# Designing a minibinder for a CENP-V/GFA domain protein

The target was a CENP-V/GFA domain-containing protein from Mytilinidiales.

Target sequence: MSAEPADATPTHAGSCHCGHVTYTGGFDLAAGHIVKCNCSICHKKGYFLLSPTSTPSFSLLTPSSESELADYQFAKKLIHHYACPKCSTSVYISGFFGMGKKEIPFMAVMANTLDRRLDGEPPEDLRKVKIKYIDGRHDQLELLDEPFPGGAW

Starting binder: GGEEDEDELEFEELVLALTFAVLQNPEEVAEAIAEYDEEEEEEASEPYRRAIRWAKRLLRQYREAQ

The predicted pose of the binder on its target:
Amino acid sequence: MSAEPADATPTHAGSCHCGHVTYTGGFDLAAGHIVKCNCSICHKKGYFLLSPTSTPSFSLLTPSSESELADYQFAKKLIHHYACPKCSTSVYISGFFGMGKKEIPFMAVMANTLDRRLDGEPPEDLRKVKIKYIDGRHDQLELLDEPFPGGAW
Amino acid sequence: GGEEDEDELEFEELVLALTFAVLQNPEEVAEAIAEYDEEEEEEASEPYRRAIRWAKRLLRQYREAQ
Repeated sequence: MSAEPADATPTHAGSCHCGHVTYTGGFDLAAGHIVKCNCSICHKKGYFLLSPTSTPSFSLLTPSSESELADYQFAKKLIHHYACPKCSTSVYISGFFGMGKKEIPFMAVMANTLDRRLDGEPPEDLRKVKIKYIDGRHDQLELLDEPFPGGAW
Repeated sequence: GGEEDEDELEFEELVLALTFAVLQNPEEVAEAIAEYDEEEEEEASEPYRRAIRWAKRLLRQYREAQ
């Protein structure tokens, strides 16, 4: 068996506070971790960033196009910081990292926008999800188990 | 301000992007970095070179945790 099927199966649904923005995606909160970065944008927006199990598992359901989302970009504009245009809830980030001839997609949701499991089981307790910290302001790009001084909480 | 502030923001953006690119597509990032090292030009900004160096560390950490 040489082929591995793409894991595009969603497991959770999420939304902004007012319900205007909704999505589904695959997430494994037991095996995964939330990322907190001390960089200025993540600090100011209070991000709790969670990777999907695979990028294809994520689907924006409403609105029908990302062009209808509030979209903040800065610096080299590599990242879209998407939020609900009505209630301002930060919902997810996405972009492409470009290097040479390659463009590598990435995205992450705000873990606090997850609403329910699609299998009908109770939602996971976010207090029990591992958190990894990165120092986006200094010369230490490692995932740590504790926050950096003077940065993220 | 000025150029130093711009470099700081560029580095912060690159770290955020690379973190998730590595977490989600580590093999593709590793391949892209290998190609970059072969074709590297002195045109790359200092923040970009810093971010690539640190992405290599994250890839090593990620693979060792597997």

Every structure and binding outcome here is a computed prediction, with no affinity measurements behind it.

## The edges of the interface

The first variant combined N25E, I52V and W54F. Binder N25 had hydrogen-bonded to the backbone of target P105, while I52 touched target M99 and W54 touched Q140 and L141. In simulations, the variant was predicted to bind about as favorably as the starting design, which remained the parent. The P105 bond vanished and V52 only grazed M99, but F54 reached target I134 and binder E28 paired with K102, perhaps compensating.

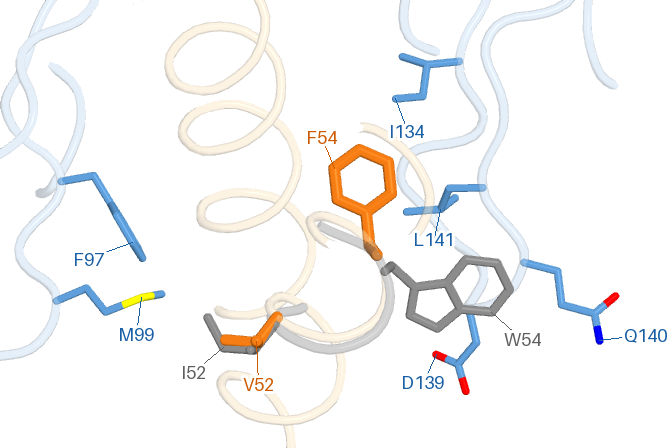
W54F and I52V near target M99, I134, Q140 and L141, with old side chains gray, new ones orange and target residues blue. Only one of the repeated predictions is pictured each time, with dashes for its possible hydrogen bonds; the text follows the consensus of the predictions, so the two can differ.

Next came L9I, L23M and E35Q. L9 had rested on target F74, L23 had skimmed H33 and V35, and E35 had brushed K102. Bearing these mutations, the binder had roughly unchanged predicted strength. I9 kept F74 and M23 settled against target H33 and V35, but small losses elsewhere may have offset that gain.

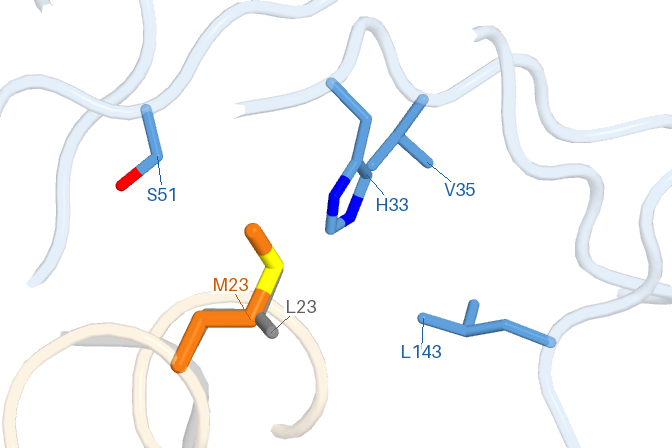
L23M beside target H33, V35, S51 and L143.

## Helix 1 and the target's strands and loops

E10M, F20V and A21L followed. E10 had touched target K76, F20 had nestled among V35, L49, F106 and A108, and A21 had made little contact. One would expect this variant to bind more weakly than the parent. L21 gained hydrophobic contacts, but V20 reached only target F106 and M107, suggesting that valine left the pocket underfilled.

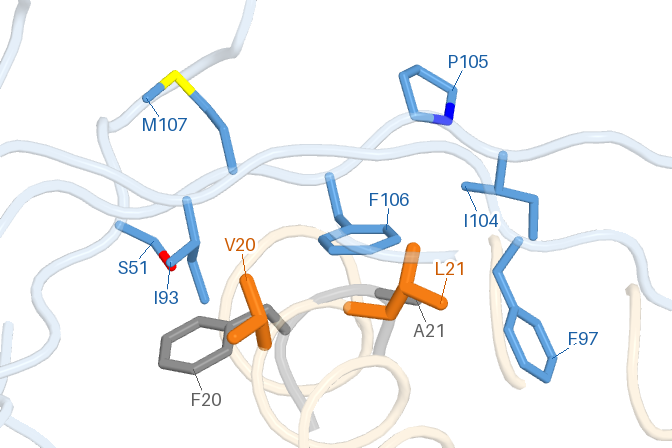
F20V and A21L near target F97, I104, F106 and M107.

Another variant carried E13V, Q24S and Y36V. E13 had hydrogen-bonded to the target backbone from K76 to I79, Q24 had bonded to S51 and the M107 backbone, and Y36 had touched M99. With these in place, the modelled binder underperformed the parent. V36 kept M99, but the hydrogen bonds at both other positions disappeared, probably leaving target backbone groups without partners.

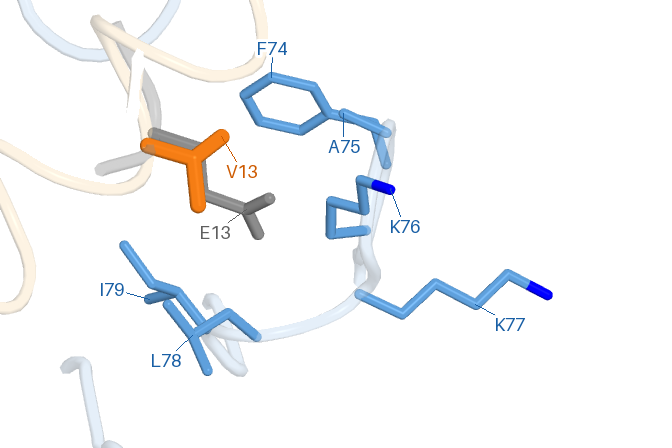
E13V beside target residues F74 to I79.

E13K, L18I and R50E changed that backbone-binding glutamate, a leucine against target F97 and an arginine paired with target D139. The predicted grip loosened sharply. I18 kept F97, but K13 made no backbone bonds and E50 lost the salt bridge. Both charge reversals were plausible causes, since lysine cannot accept hydrogen bonds from backbone NH groups and glutamate repels aspartate.

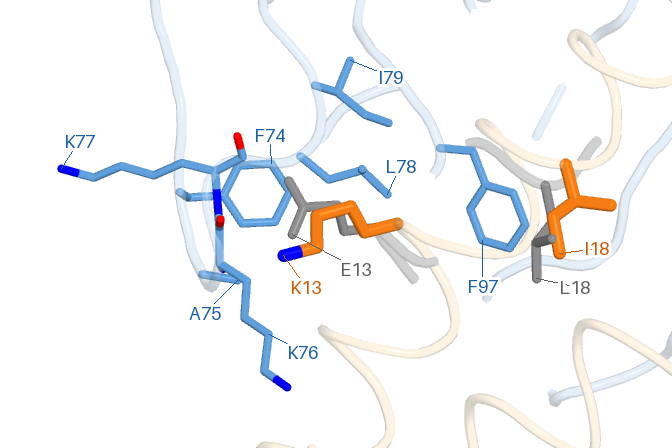
E13K and L18I near target K76 to I79 and F97.

## The target's M99 loop

A32E, E35Q and Y48W came together. A32 had touched target M99 and K102, E35 had grazed K102, and Y48 had leaned on F97. The variant was computed to bind about as favorably as the parent. E32 hydrogen-bonded to the backbone of target M99 and K101, Q35 touched K101, and W48 shifted to M99. Binder I33 lost M99, so contacts seemed to be traded rather than added.

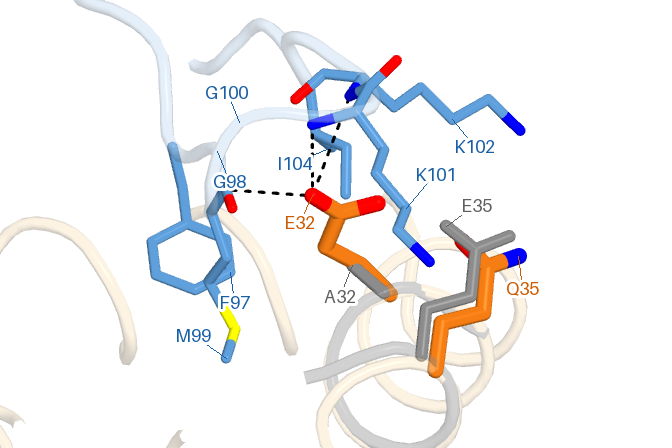
A32E and E35Q beside target residues F97 to K102.

## The middle of helix 1 and its neighbors

The next set was E12V, A17K and A55Y. E12 had hydrogen-bonded to target S40, A17 had sat against I79 and F106, and A55 had no lasting target contact. Bearing these, the binder was predicted to bind far less strongly. V12 lost the S40 bonds, and Y55 still touched nothing steadily. K17 lay among target L78, I79, F97 and F106, probably a costly place for a charge.

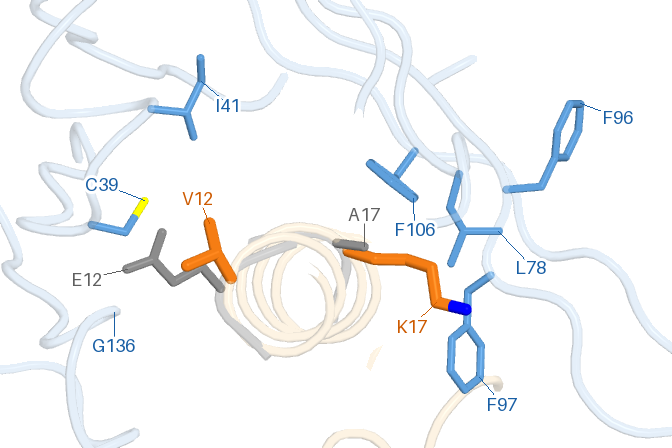
A17K and E12V near target C39, L78, F97 and F106.

E13L, F20M and N25Y altered the residues facing the target's K76–I79 backbone, V35 pocket and P105, respectively. One would expect weaker binding than the parent's. Y25 found hydrogen bonds to target T55, but L13 made none, and M20 lost V35 and A108. Leucine still touched the loop, which suggested that packing could not replace the glutamate's bonds.

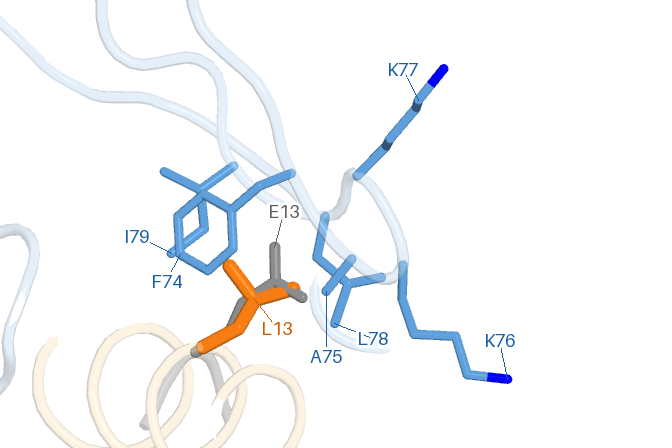
E13L beside target residues F74 to I79.

E13L then appeared with L16Y and Y48L. Besides the glutamate, these replaced L16, which had touched target C42, I79 and I93, and Y48, which had touched F97. The variant appeared in the modelling to fall far below the parent. No reliable binding arrangement emerged, so there were no contacts to explain the drop.

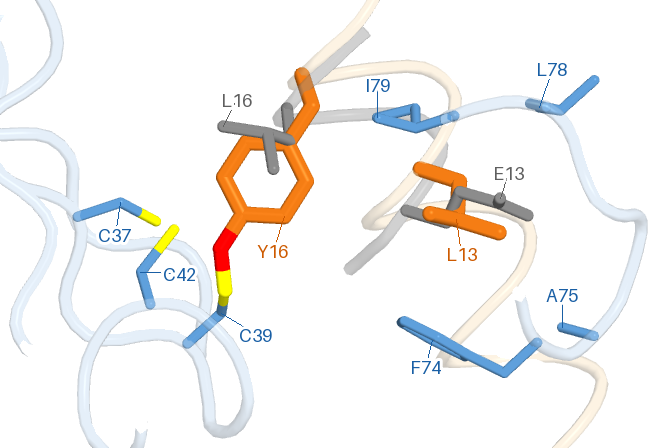
E13L and L16Y near target C42, F74, L78 and I79.

The binder was next altered by E13Y, Q24Y and W54V, at positions that had engaged the target's K76 loop, S51 and M107, and Q140 and L141. Its computed grip became much looser. Y13 covered the loop without bonding to its backbone, Y24 exchanged its bonds for ones to target T55, and V54 touched D139 and L141. The lost backbone bonds were again a likely cause.

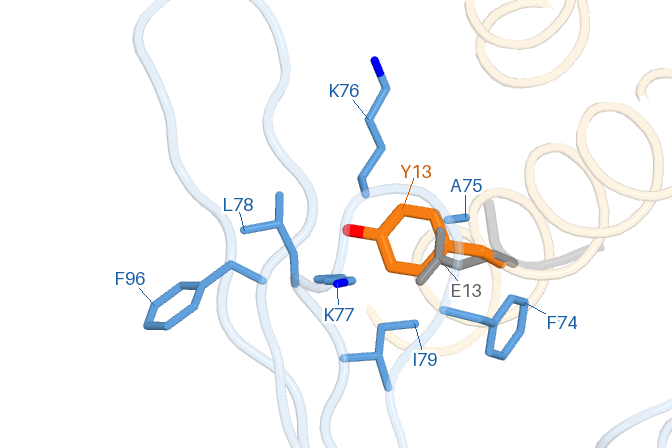
E13Y beside target residues F74 to I79.

## Helix 4 and the target's 134–143 stretch

E8R and Q61E accompanied W54F. E8 had skimmed target R137, Q61 had bonded to the L143 backbone, and W54 had touched Q140 and L141. In simulations, this variant's predicted binding roughly matched the parent's. F54 again reached target I134, while R8 made no steady contact and E61 lost the bond, which therefore seemed dispensable.

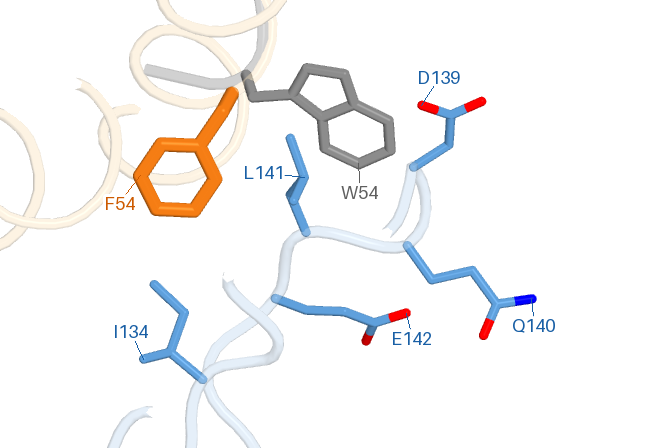
W54F near target I134, Q140 and L141.

## Pockets along helix 1

E10Q, L16Y and V29I changed residues touching target K76, the C42/I79/I93 pocket and I104, respectively. The binder bearing them was predicted to bind much less strongly. Q10 and I29 kept their partners, while Y16 also reached target Y47, L49 and H81. Binder L9, E12 and E13 each lost a contact, suggesting that the bulky ring displaced the helix.

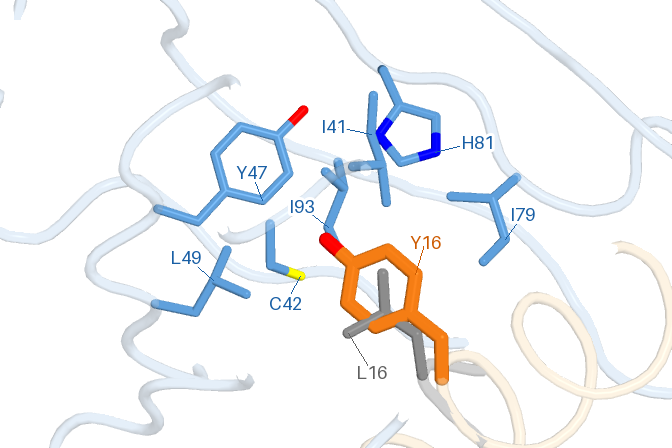
L16Y among target C42, Y47, L49, I79, H81 and I93.

Then came E13V, L14A and F20Y, replacing the loop-binding glutamate, a leucine against target L78 and the phenylalanine in the V35 pocket. One would expect far weaker binding than the parent's. Y20 kept its partners and added target I93, but V13 lacked the backbone bonds and A14 hardly reached L78. Those losses, or burying the tyrosine hydroxyl, could have been responsible.

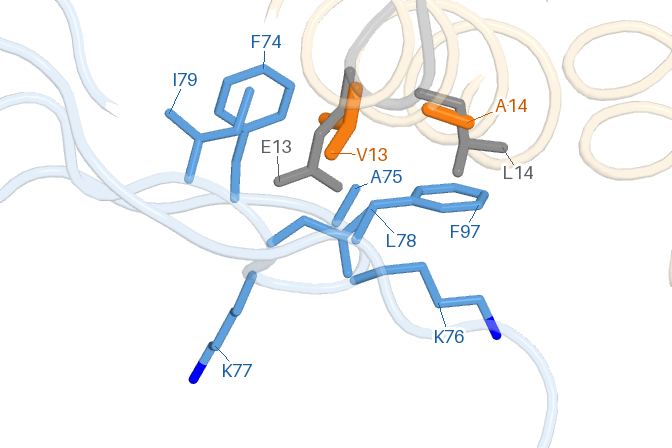
E13V and L14A near target F74 to I79 and F97.

L23F, E28L and W54F were tried together. L23 had skimmed target H33, V35, S51 and L143, E28 had touched I104, and W54 had touched Q140 and L141. With these in place, the binder was predicted to outbind the parent, and it became the new parent. F23 packed against all four neighbors, L28 offered I104 a hydrophobic partner, and binder E35 gained a salt bridge to K102. Because W54F had appeared in two neutral variants, the other mutations were likelier contributors, though neither was isolated.

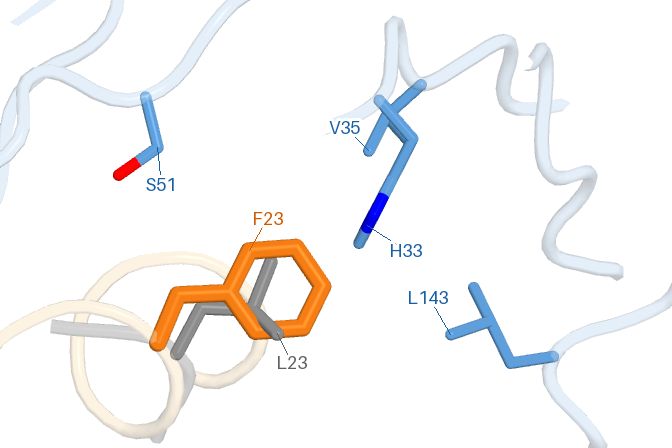
L23F among target H33, V35, S51 and L143.

## The target's M99 and M107 surroundings

The new parent received A32L, I52R and R57L. A32 had touched target M99 and K102, I52 had touched M99, and R57 had grazed D139 to E142. The modelled grip loosened. L32 added target G98 and I104, and L57 met L141, but binder I33 lost M99. The contacts did not clearly explain the result, though R52's charge beside that methionine may have hurt.

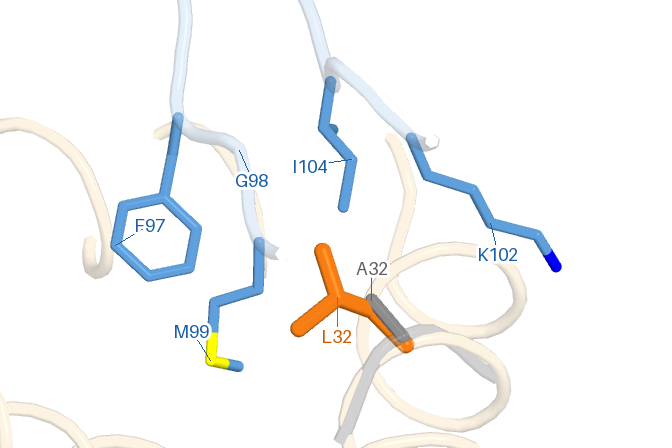
A32L near target G98, M99, K102 and I104.

L14N, Q24N and I33M followed. L14 had touched target L78 and F97, Q24 had bonded to S51, T55 and the M107 backbone, and I33 had touched M99. In simulations, the variant was predicted to bind more favorably than the parent, and it took over that role. N14 kept F97, M33 kept M99, and N24 kept only the M107 bond. Binder F20 regained target F106, so the shorter amide may have let the helix settle, although the contacts gave no clear explanation.

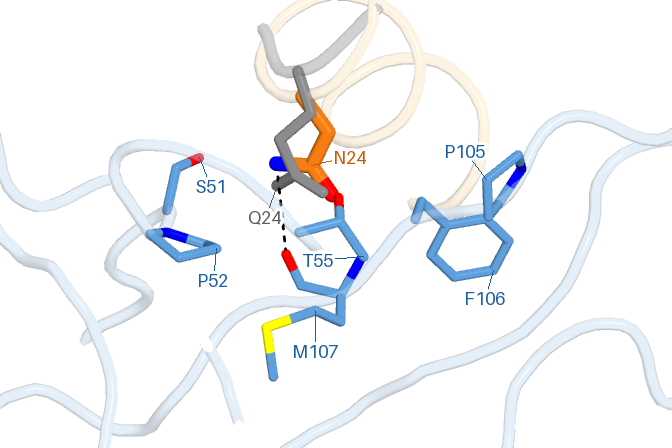
Q24N near target S51, T55, F106 and M107.

## The target's C42 pocket and K102

L16R, A21T and E35Q were made on this parent. L16 had occupied the target's C42/I79/I93 pocket, A21 had skimmed I104 to F106, and E35 now bonded to the K101 backbone and paired with K102. Bearing these, the binder had far lower predicted strength. T21 gained packing, but R16 lost I93 and Q35 lost both polar links. A charge at the hydrophobic pocket was a likely cause, and E35Q, tolerated earlier, now had more to lose.

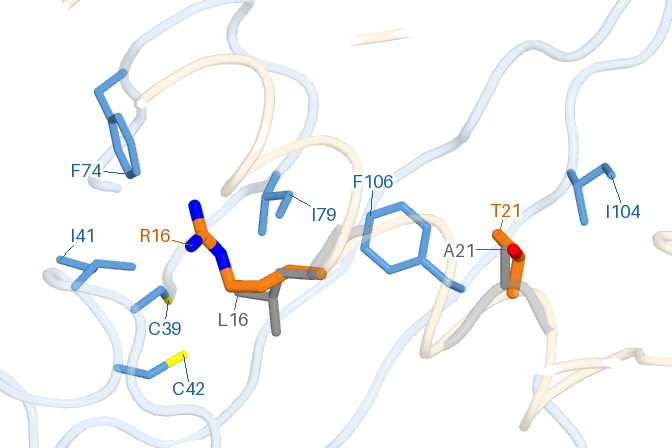
L16R and A21T near target C39, I41, C42, I79, I104 and F106.

## What this target wants

The best design, with a confidently predicted interface, carried L23F, E28L and W54F, followed by L14N, Q24N and I33M.

Final binder: GGEEDEDELEFEENVLALTFAVFNNPELVAEAMAEYDEEEEEEASEPYRRAIRFAKRLLRQYREAQ

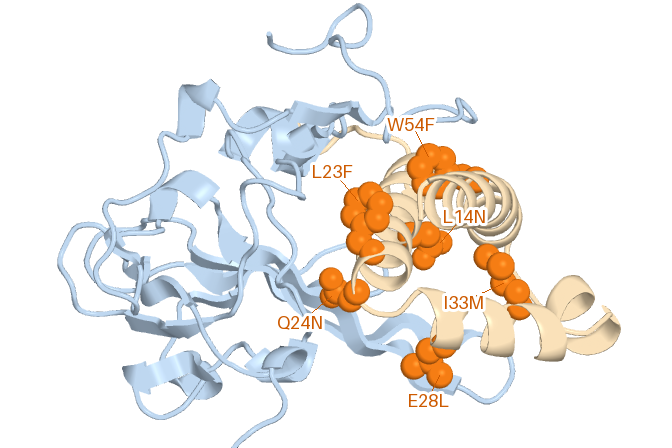
The final complex, with the target pale blue, the binder pale orange and mutated side chains as orange spheres.

The predictions favored keeping helix 1's anchors: E13 against the target's K76–I79 backbone, E12 at S40, a moderately sized leucine at 16, a small alanine at 17 and phenylalanine at 20. Every variant that replaced E13, L16 or F20 had weaker predicted binding, though each also carried other mutations.

Around those anchors, the models favored an aromatic at binder position 23 against target V35 and L143, an amide at 24 reaching the M107 backbone, and hydrophobic side chains facing F97, M99, I104 and L141. The best design also paired binder E35 with target K102, and R50 with D139. The predictions argued against charges or excess bulk at 16 and 17, a small side chain at 20, and trading the backbone hydrogen bonds of E13 for packing.